User: I want to learn what makes a nanobody better against one target, the 7,8-dihydro-8-oxoguanine triphosphatase-like protein from Cynipoidea. The sequence may be only one domain of it.
Target: MMASEKEKLFTLVFVKNENGGNPQILLGLKKKGFDQGMWNGFGGKVEINESILEGALRELREECGLTGELKKLGVLHFHGREEETILVVHVLHTYSYNGAIIESEEMQPKWFGIKEIPFGEMKEDARFWFDHMLKGKFFKGYFRYENDRVIDHNIDELTKLEEN
Starting nanobody: QVQLQESGGGLVQAGGSLRLSCAASGYDFSTSRNGWYRQAPGKEREFVAAIRGSGRTLYADSVKGRFTISRDNAKNTVYLQMNSLKPEDTAVYYCAAKISIFDDELYWGQGTQVTVSS

In silico complex, binder last:
């Protein structure tokens, strides 16, 4: 057992729309701080006593006012060079959402066409796994970061998600 | 040890210019996020500008078009060029760094006073 390794659990939700054959994805613009101006899906840290799904639904509601039928697509593991902590990000999506999209203090939501996704204004890892997520594929990913830079990665497409 | 040391603050007339510098040490400067916050008396510390490891820059709306952030990776130094200064820009300016995606903690310099007289 690696006594020093610890995991922090996060969720990340992507809301999708077929839009009459012109598919779109909802992303949020981070409004504050050093991450200001970066786009991502909606999510955050899973709290004590909540499941992955419960956390994902809570964050989606808090950040853009939506709820929906969320389905897991994959999991990403982020490792640092000197960090003991591993970030474990559970990726979910939905085509079936309810509510009015609202801007929160943290995020400004916006729909993007698939070909208009602003990878240059997103975390460096996104370009390696977004295609899997956009196509609704099951996947798992491994990333090693040094500061803001991906220095190693691996993406595996899966035929099914692991239990749990 | 992470160390951030600001310089370049002072008194300037409205409409004038000032250039702040922040010398950094103790971390991988070129791949980290570096930037500036400011705090006016009785107010919360607020974001001003940042430059990411990629080189991409960010600005608060209140300073866009007037302030320019830049860096010199060879000197481990981040700069804030402040033009068209207004009395509302009066504040202590803090250099800040975010070094790891695994830690939400920002590292701070000691601050340098900028005073814009009308």
């Amino acid at each position: 057992m690696m006594a020093s390794e610890k995991e922090k659990l996060f969720t990340l939700v992507f809301v999708k729309n077929e839009n009459g054959g012109n598919p779109q994805i909802l992303l949020g613009l981070k409004k504050k701080g050093f991450d200001q101006g970066m786009w991502n899906g909606f999510g955050g840290k899973v709290e004590i006593n909540e499941s992955i799904l419960e956390g994902a639904l809570r964050e989606l509601r808090e950040e853009c006012g939506l709820t929906g039928e969320l389905k897991k697509l994959g999991v990403l593991h982020f490792h640092g060079r000197e960090e003991e902590t591993i970030l474990v990000v559970h990726v979910l999506h939905t085509y079936s959402y309810n509510g009015a999209i609202i801007e929160s203090e943290e995020m400004q939501p916006k729909w993007f066409g698939i070909k208009e996704i602003p990878f240059g204004e997103m975390k460096e890892d996104a370009r390696f796994w977004f295609d899997h997520m956009l196509k609704g594929k099951f996947f798992k990913g491994y990333f090693r970061y040094e500061n803001d830079r991906v220095i190693d990665h691996n993406i595996d497409e899966l035929t099914k998600l692991e239990e749990n | 040890q992470v160390q951030l040391q600001e310089s370049g603050g002072g008194l300037v007339q409205a409409g004038g210019s000032l250039r702040l510098s922040c010398a950094a040490s103790g971390y991988d400067f070129s791949t980290s996020r570096n930037g500036w916050y400011r705090q006016a008396p009785g107010k919360e510390r607020e974001f001003v500008a940042a430059i990411r490891g990629s080189g991409r820059t960010l600005y608060a709306d209140s300073v866009k078009g007037r302030f320019t952030i830049s860096r010199d990776n060879a000197k481990n130094t981040v700069y804030l060029q402040m033009n068209s200064l207004k009395p509302e820009d009066t504040a202590v300016y803090y250099c800040a760094a975010k070094i790891s995606i695994f830690d939400d903690e920002l590292y701070w310099g000691q601050g340098t006073q900028v005073t814009v007289s009308s």
How does the starting design sit?

Reply: The model finds no dependable placement for it, so no starting contact can be named. Everything here, structures and binding outcomes alike, is computed and has not been tested by experiment. Residues are numbered sequentially along each chain. Each trial is compared with the template, meaning the best design so far.

User: Trial 1 makes two replacements: asparagine 34 to serine in CDR1 and lysine 98 to tyrosine in CDR3. Is predicted binding preserved in this variant?

Reply: Neither old residue has a contact we can trust. No, predicted binding is reduced, and the template stays. The new side chains have no reliable placement either. The pair gives up a positive charge at 98, which may matter, but the two effects can't be separated.

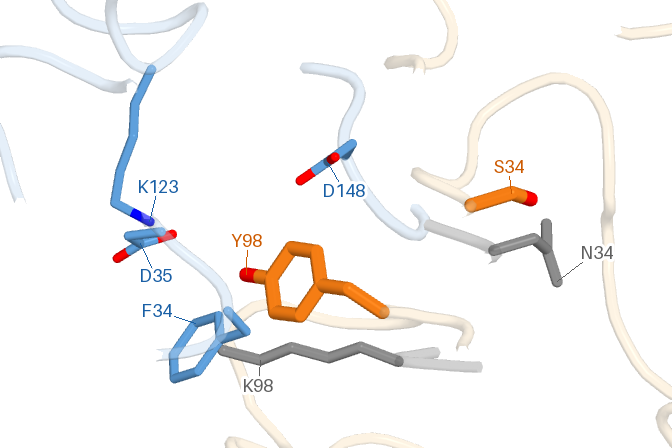
Trial 1, asparagine 34 to serine and lysine 98 to tyrosine, with old side chains gray, new ones orange and target residues Phe34, Asp35, Lys123 and Asp148 blue. Throughout, dashed lines are the polar contacts of just the one model drawn; the text goes by what most predictions agree on, which may be fewer bonds.

User: Trial 2 takes arginine 52 to phenylalanine in CDR2 and phenylalanine 102 to serine in CDR3. Is this variant predicted to bind more strongly?

Reply: The template still offers no trustworthy contacts at either position. No, it is predicted to bind more weakly, so neither replacement is kept. The variant's placement is just as uncertain. One position loses a charge and the other an aromatic ring, and nothing here shows which loss counts.

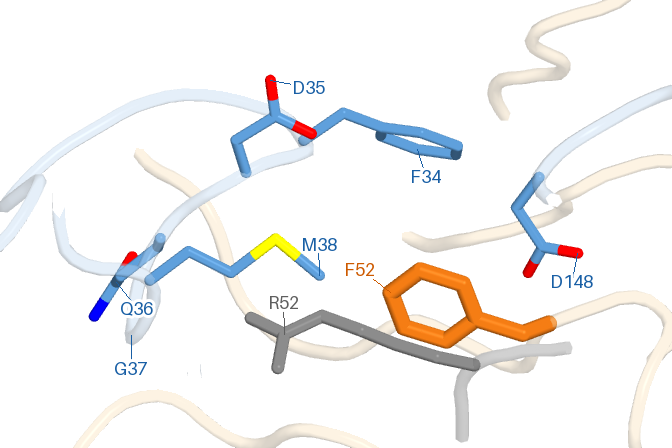
Trial 2, arginine 52 to phenylalanine, with target residues Phe34, Asp35, Gln36, Gly37, Met38 and Asp148.

User: Trial 3 is a single replacement, alanine 96 to glycine, at the start of CDR3. Is it predicted to raise or lower binding?

Reply: Alanine 96 has no dependable contact to lose. Neither: predicted binding is about the same, and the template stays. Glycine 96 shows no steady contact with the target. The change removes only a methyl group, which may be why so little happens.

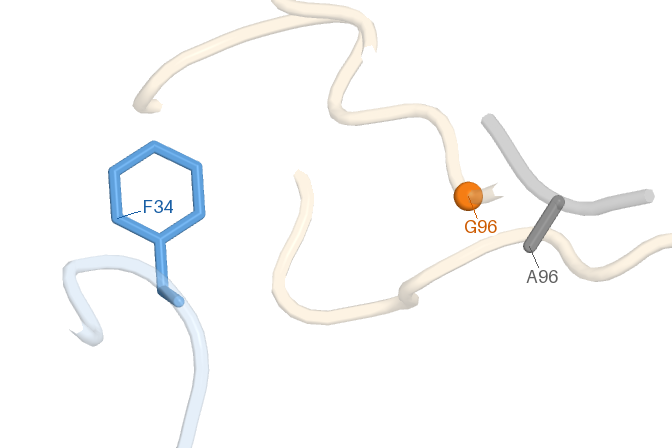
Trial 3, alanine 96 to glycine, with target residue Phe34.

User: Trial 4 puts larger side chains at two places: glycine 35 to glutamate in CDR1 and leucine 58 to phenylalanine in CDR2. Is predicted binding preserved?

Reply: What the old residues touch is unresolved. No, it is predicted to be reduced, and the template is unchanged. The new residues can't be placed with confidence. Added bulk, or the new negative charge at 35, may be unwelcome, but the trial doesn't say which.

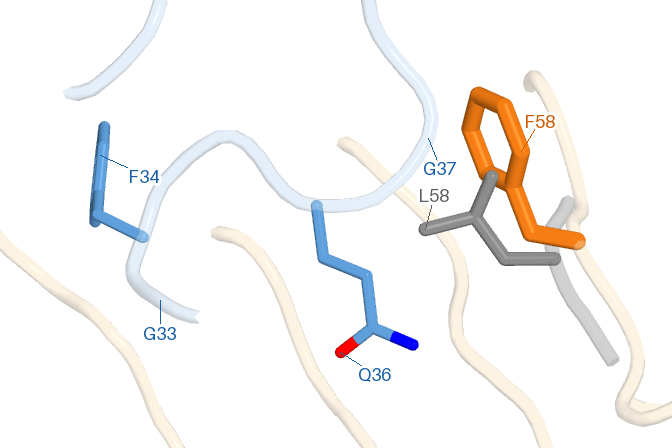
Trial 4, leucine 58 to phenylalanine, with target residues Gly33, Phe34, Gln36 and Gly37.

User: Trial 5 takes arginine 56 to leucine in CDR2 and lysine 98 to glutamate in CDR3. Is the variant predicted to bind more strongly?

Reply: Again, the template gives no firm contacts for either residue. No, it is predicted to bind more weakly, and both replacements are dropped. The new pose is no clearer. Both changes remove positive charge, and glutamate adds a negative one, so charge is a plausible but unproven reason.

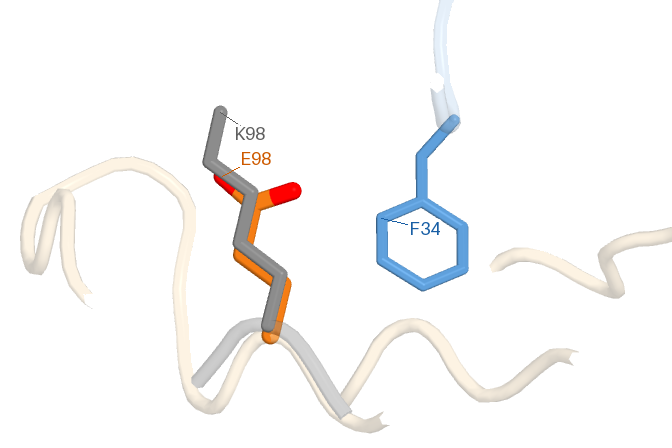
Trial 5, lysine 98 to glutamate, with the old binder laid onto the new pose and target residue Phe34.

User: Trial 6 takes glycine 35 to tyrosine in CDR1 and isoleucine 99 to methionine in CDR3. Is that predicted to raise or lower binding?

Reply: Neither old residue can be tied to a target residue yet. The prediction is that it lowers binding, so the template stays. The new side chains have no settled position. Tyrosine is far bulkier than glycine and may crowd CDR1, though methionine 99 could share the blame.

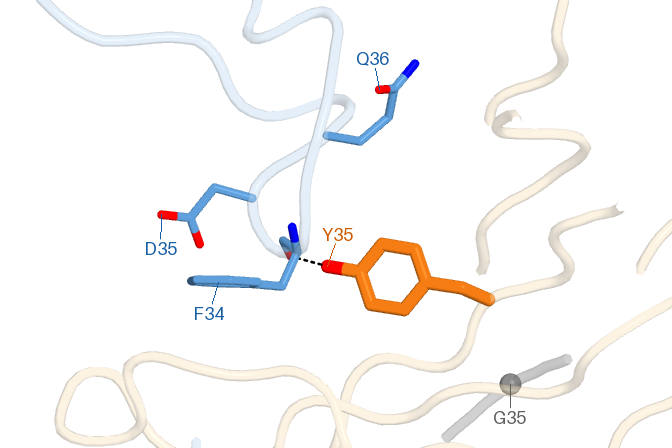
Trial 6, glycine 35 to tyrosine, with target residues Phe34, Asp35 and Gln36.

User: Trial 7 changes two CDR3 residues: serine 100 to isoleucine and phenylalanine 102 to arginine. Is predicted binding preserved?

Reply: Serine 100 and phenylalanine 102 have no reliable contacts beforehand. It is preserved and greatly improved in the prediction, so both replacements enter the template. The pose is now well defined. Isoleucine 100 packs against target Thr85 and Leu87. Arginine 102 forms a salt bridge with target Asp125, hydrogen-bonds to Asn40 and lies along Phe78 and Lys123, despite sharing Lys123's positive charge. A greasy side chain beside Leu87 and a positive one beside Asp125 both make sense, but their shares of the gain are unknown.

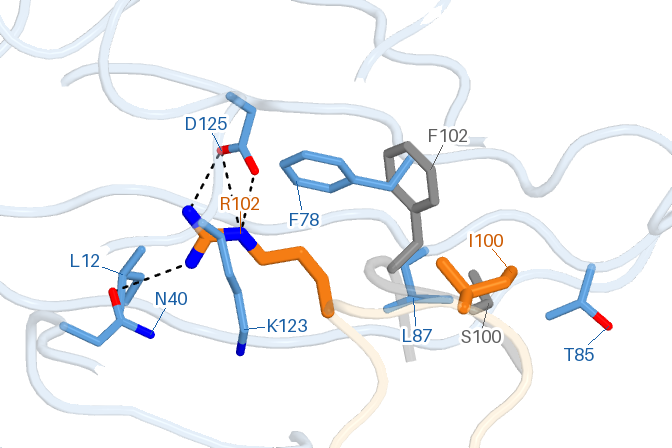
Trial 7, serine 100 to isoleucine and phenylalanine 102 to arginine, with the old binder laid onto the new pose and target residues Leu12, Asn40, Phe78, Thr85, Leu87, Lys123 and Asp125.

User: Trial 8 takes alanine 96 to serine and isoleucine 101 to leucine, both in CDR3. Is the variant predicted to bind more strongly?

Reply: In the template, alanine 96 only grazes target Phe34, while isoleucine 101 packs against Lys123, Tyr145 and Asp148. No, it is predicted to bind much more weakly, and the template stays. The confident pose is lost. Leucine is as greasy as isoleucine but shaped differently, so fit at 101 may be strict; serine 96 may also contribute.

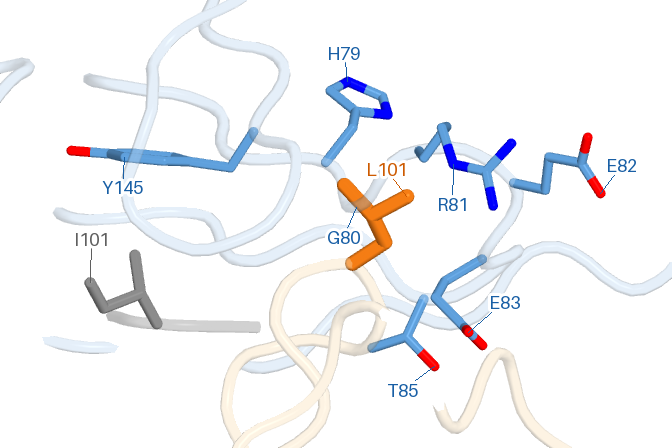
Trial 8, isoleucine 101 to leucine, with the variant laid onto the earlier pose and target residues His79, Gly80, Arg81, Glu82, Glu83, Thr85 and Tyr145.

User: Trial 9 is isoleucine 101 to tryptophan alone. Is it predicted to raise or lower binding?

Reply: The old isoleucine has the same three neighbors, Lys123, Tyr145 and Asp148. The prediction is that it lowers binding by a large margin, so isoleucine 101 stays. The binder shifts, and tryptophan 101 lands on target Gly80 and Leu87 instead. Arginine 33 loses its hydrogen bond to the backbone of Phe34, and isoleucine 99 leaves Glu83. Arginine 52 does gain contact with Met38. The larger ring system probably doesn't fit isoleucine's place in this template.

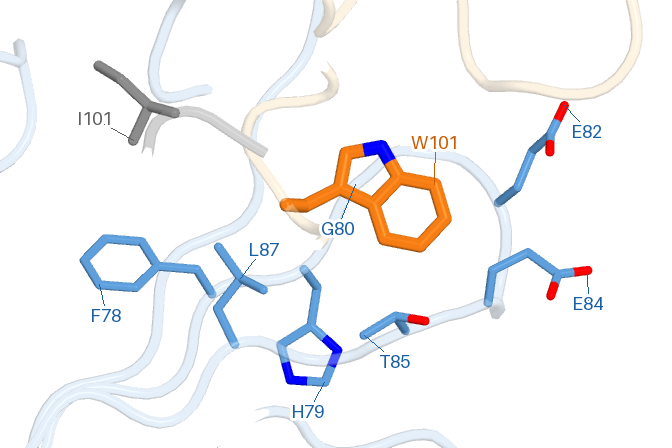
Trial 9, isoleucine 101 to tryptophan, with the old binder laid onto the new pose and target residues Phe78, His79, Gly80, Glu82, Glu84, Thr85 and Leu87.

User: Trial 10 pairs isoleucine 101 to histidine with aspartate 104 to leucine, both in CDR3. Is predicted binding preserved?

Reply: Isoleucine 101 packs as before, and aspartate 104 sits near target Asp35, a like charge. No, it is greatly reduced in the prediction, and the template stays. Neither new side chain is placed reliably. Removing the like charge at 104 brings no visible rescue; the more polar histidine may suit the packing at 101 poorly, but the pair leaves that open.

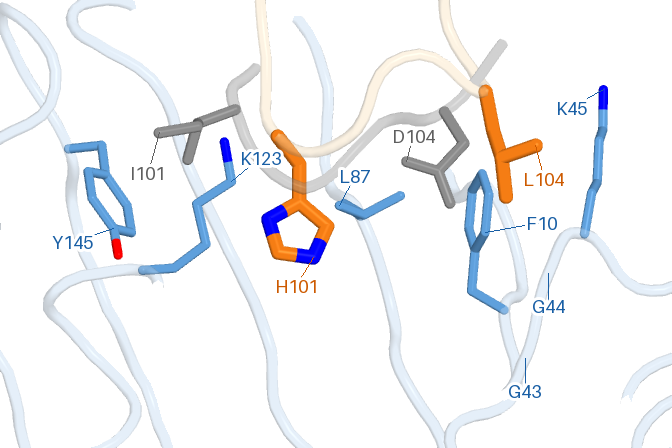
Trial 10, isoleucine 101 to histidine and aspartate 104 to leucine, with target residues Phe10, Gly43, Gly44, Lys45, Leu87, Lys123 and Tyr145.

User: Trial 11 is isoleucine 99 to leucine in CDR3. Is it predicted to bind more strongly?

Reply: Isoleucine 99 packs against target Glu83. No, it appears comparable in the prediction, and the template keeps isoleucine. Leucine 99 rests on the same Glu83. The two side chains are alike in size and greasiness, which likely explains the tie.

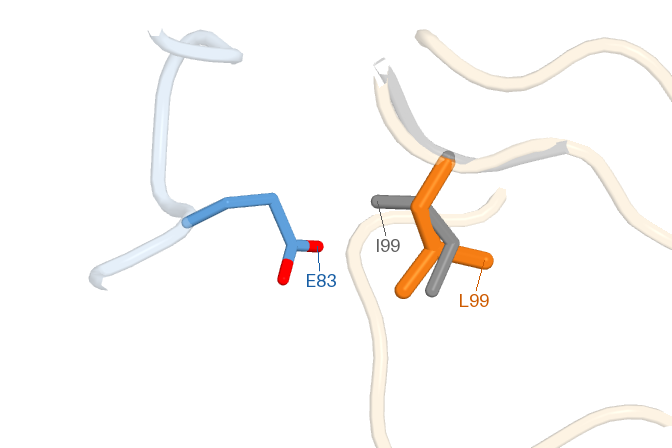
Trial 11, isoleucine 99 to leucine, with target residue Glu83.

User: Trial 12 takes threonine 31 to serine in CDR1 and arginine 102 to proline in CDR3. Is that predicted to raise or lower binding?

Reply: Threonine 31 packs against target Glu146 and Asn147, and arginine 102 has its salt bridge with Asp125, its hydrogen bond to Asn40 and its packing on Phe78 and Lys123. The prediction is that the pair lowers binding, and by a lot; the template stays. Serine 31 makes only slight contact with Asn147 and Asp148. Proline 102 packs on Phe78 and Leu87 but has no charge for Asp125, a likely cost, though the serine change can't be excluded.

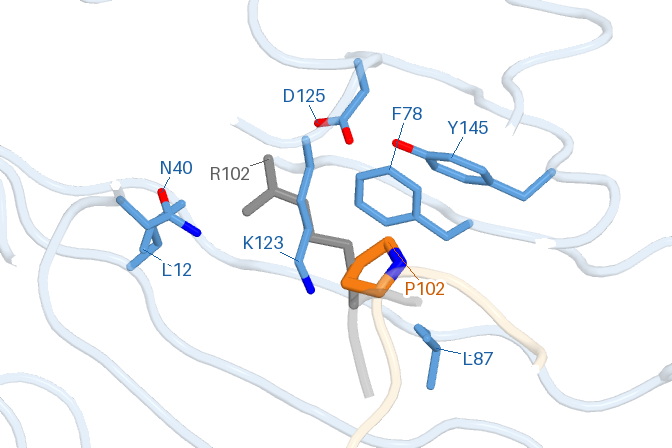
Trial 12, arginine 102 to proline, with target residues Leu12, Asn40, Phe78, Leu87, Lys123, Asp125 and Tyr145.

User: Trial 13 is glutamate 105 to glutamine, near the end of CDR3. Is predicted binding preserved?

Reply: Glutamate 105 forms salt bridges with target Lys8 and Lys45 and packs against Lys45. No, it is predicted to fall sharply, and glutamate stays. Glutamine 105 holds no steady contact, and arginine 102 also loses its hydrogen bond to Asn40. Glutamine is nearly the same size but neutral, so the missing negative charge is the probable reason.

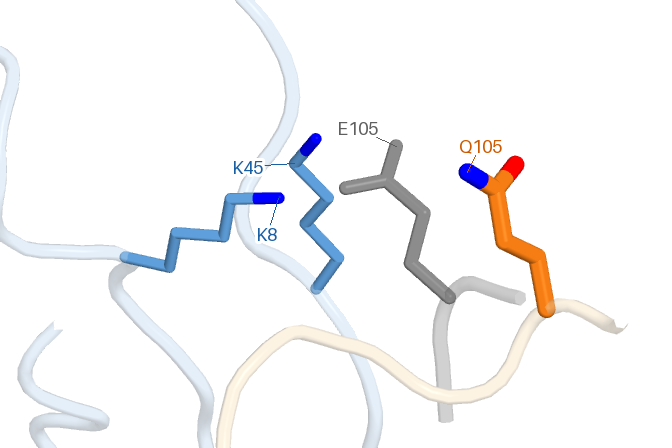
Trial 13, glutamate 105 to glutamine, with target residues Lys8 and Lys45.

User: Trial 14 tests lysine 98 to tyrosine by itself in the current template. Is it predicted to bind more strongly?

Reply: Lysine 98 now packs on target Phe34 and forms a salt bridge with Asp35, though it also sits near the like-charged Lys123. No, it is predicted to bind far more weakly, and lysine stays. Tyrosine 98 has no confident placement. It could in principle stack on a ring, but it can't supply the positive charge that Asp35 appears to favor.

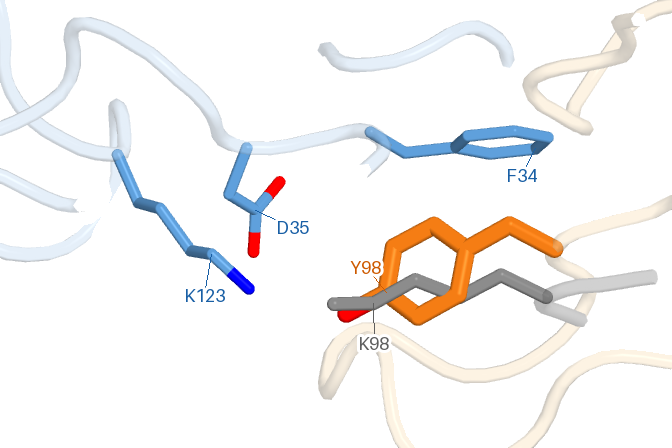
Trial 14, lysine 98 to tyrosine, with target residues Phe34, Asp35 and Lys123.

User: Trial 15 takes alanine 50 to proline in CDR2 and arginine 102 to aspartate in CDR3. Is it predicted to raise or lower binding?

Reply: Alanine 50 packs on target Phe34, and arginine 102 still pairs with Asp125. The prediction is that it lowers binding by a large margin, so both old residues remain. The variant has no reliable pose. Aspartate 102 would bring a negative charge toward Asp125, a likely repulsion, but proline 50 may do harm too.

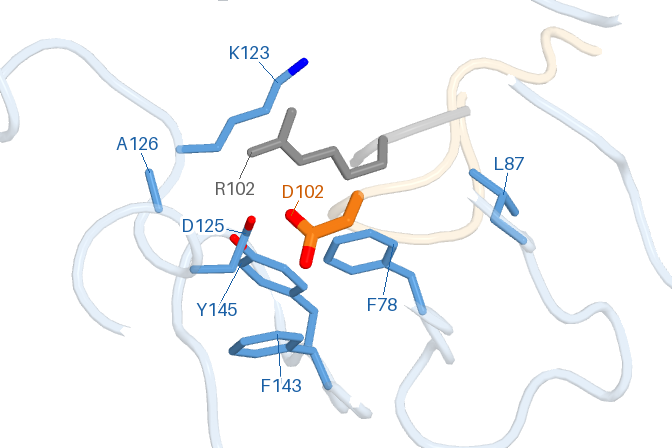
Trial 15, arginine 102 to aspartate, with the variant laid onto the earlier pose and target residues Phe78, Leu87, Lys123, Asp125, Ala126, Phe143 and Tyr145.

User: Trial 16 is arginine 33 to alanine in CDR1. Is predicted binding preserved?

Reply: Arginine 33 packs on target Phe34, hydrogen-bonds to its backbone and forms salt bridges with Asp35 and Asp148. Preserved and improved, the prediction says, so alanine 33 joins the template. It still packs on Phe34, as alanine 96 now does, and isoleucine 100 gains Gly80; phenylalanine 47 leaves Phe34. The lost salt bridges would suggest the opposite result, so the contacts don't fully explain it. Perhaps the smaller side chain allows a better fit around Phe34.

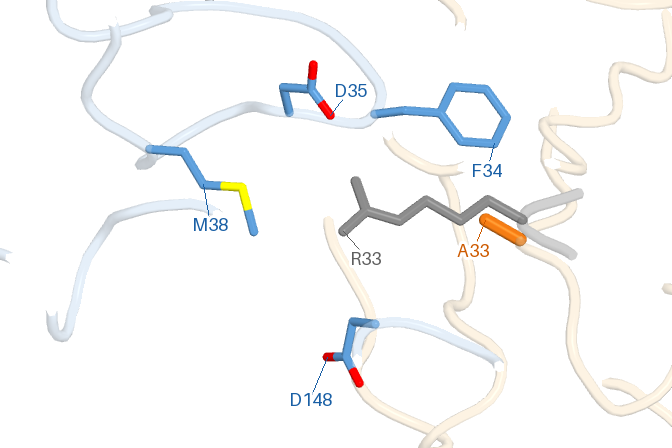
Trial 16, arginine 33 to alanine, with target residues Phe34, Asp35, Met38 and Asp148.

User: Trial 17 takes aspartate 28 to threonine in CDR1 and isoleucine 101 to tryptophan in CDR3. Is it predicted to bind more strongly?

Reply: Aspartate 28 packs against target Glu82, a like charge, and isoleucine 101 sits on Lys123, Tyr145 and Asp148. Yes, it is predicted to bind more strongly, and both replacements are carried forward. Threonine 28 touches Glu82 and Glu83 only lightly. Tryptophan 101 keeps all three of isoleucine's neighbors, adds Met38, and its backbone hydrogen-bonds to Lys123. Less repulsion at 28 and more packing at 101 are both plausible reasons. Tryptophan alone did poorly in the trial 9 prediction, before alanine 33 was present, so its value seems to depend on its surroundings.

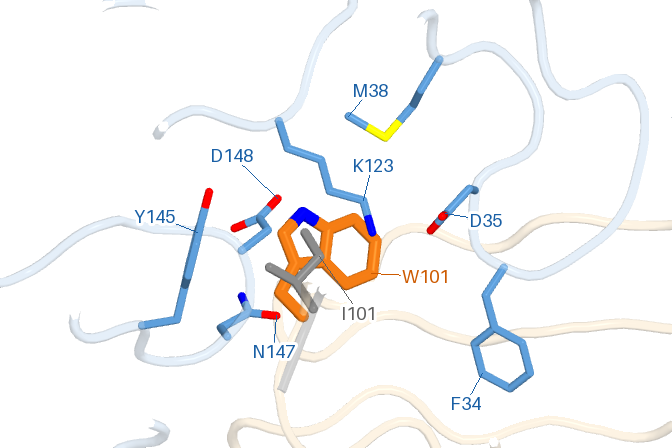
Trial 17, isoleucine 101 to tryptophan, with target residues Phe34, Asp35, Met38, Lys123, Tyr145, Asn147 and Asp148.

User: Which design is the overall best, and how does it compare with the start?

Reply: The trial 17 variant is. It is predicted to bind far better than the start, with a confident modeled interface, and it carries threonine 28, alanine 33, isoleucine 100, tryptophan 101 and arginine 102.
Final nanobody: QVQLQESGGGLVQAGGSLRLSCAASGYTFSTSANGWYRQAPGKEREFVAAIRGSGRTLYADSVKGRFTISRDNAKNTVYLQMNSLKPEDTAVYYCAAKIIWRDDELYWGQGTQVTVSS

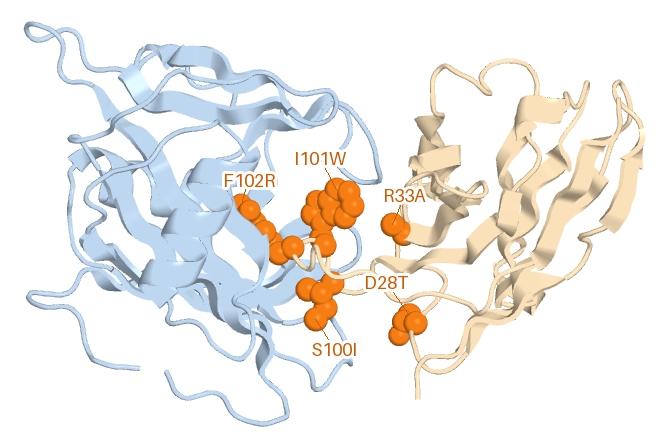
The whole final complex, with the target pale blue, the binder pale orange and the side chains that differ from the start shown as orange spheres.

User: So what does this target want from a binder?

Reply: The predictions favor a CDR3 whose charges complement the target's. Position 98 wants a positive side chain for target Asp35: tyrosine alone fares badly there, and glutamate does poorly alongside another change. Position 105 wants a true negative charge for Lys8 and Lys45, since neutral glutamine isn't enough. Position 102 favors arginine, facing Asp125; serine, proline and aspartate all accompany predicted losses, though each came with a second replacement.

Between those charges, greasy side chains do the packing. Isoleucine 100 sits by Thr85 and Leu87, and position 99 accepts isoleucine or leucine against Glu83. Position 101 is sensitive: tryptophan suits the final design but not the earlier template, so test it in context.

Around target Phe34, small residues work well, with alanine at 33, 50 and 96. Alanine beats arginine at 33 in the predictions even though it gives up salt bridges, a reminder that more contacts need not mean stronger predicted binding. Bulk at 35 and proline at 50 are best avoided, more tentatively, because those replacements were never tested alone. The same caution applies to a negative charge at 28, near Glu82.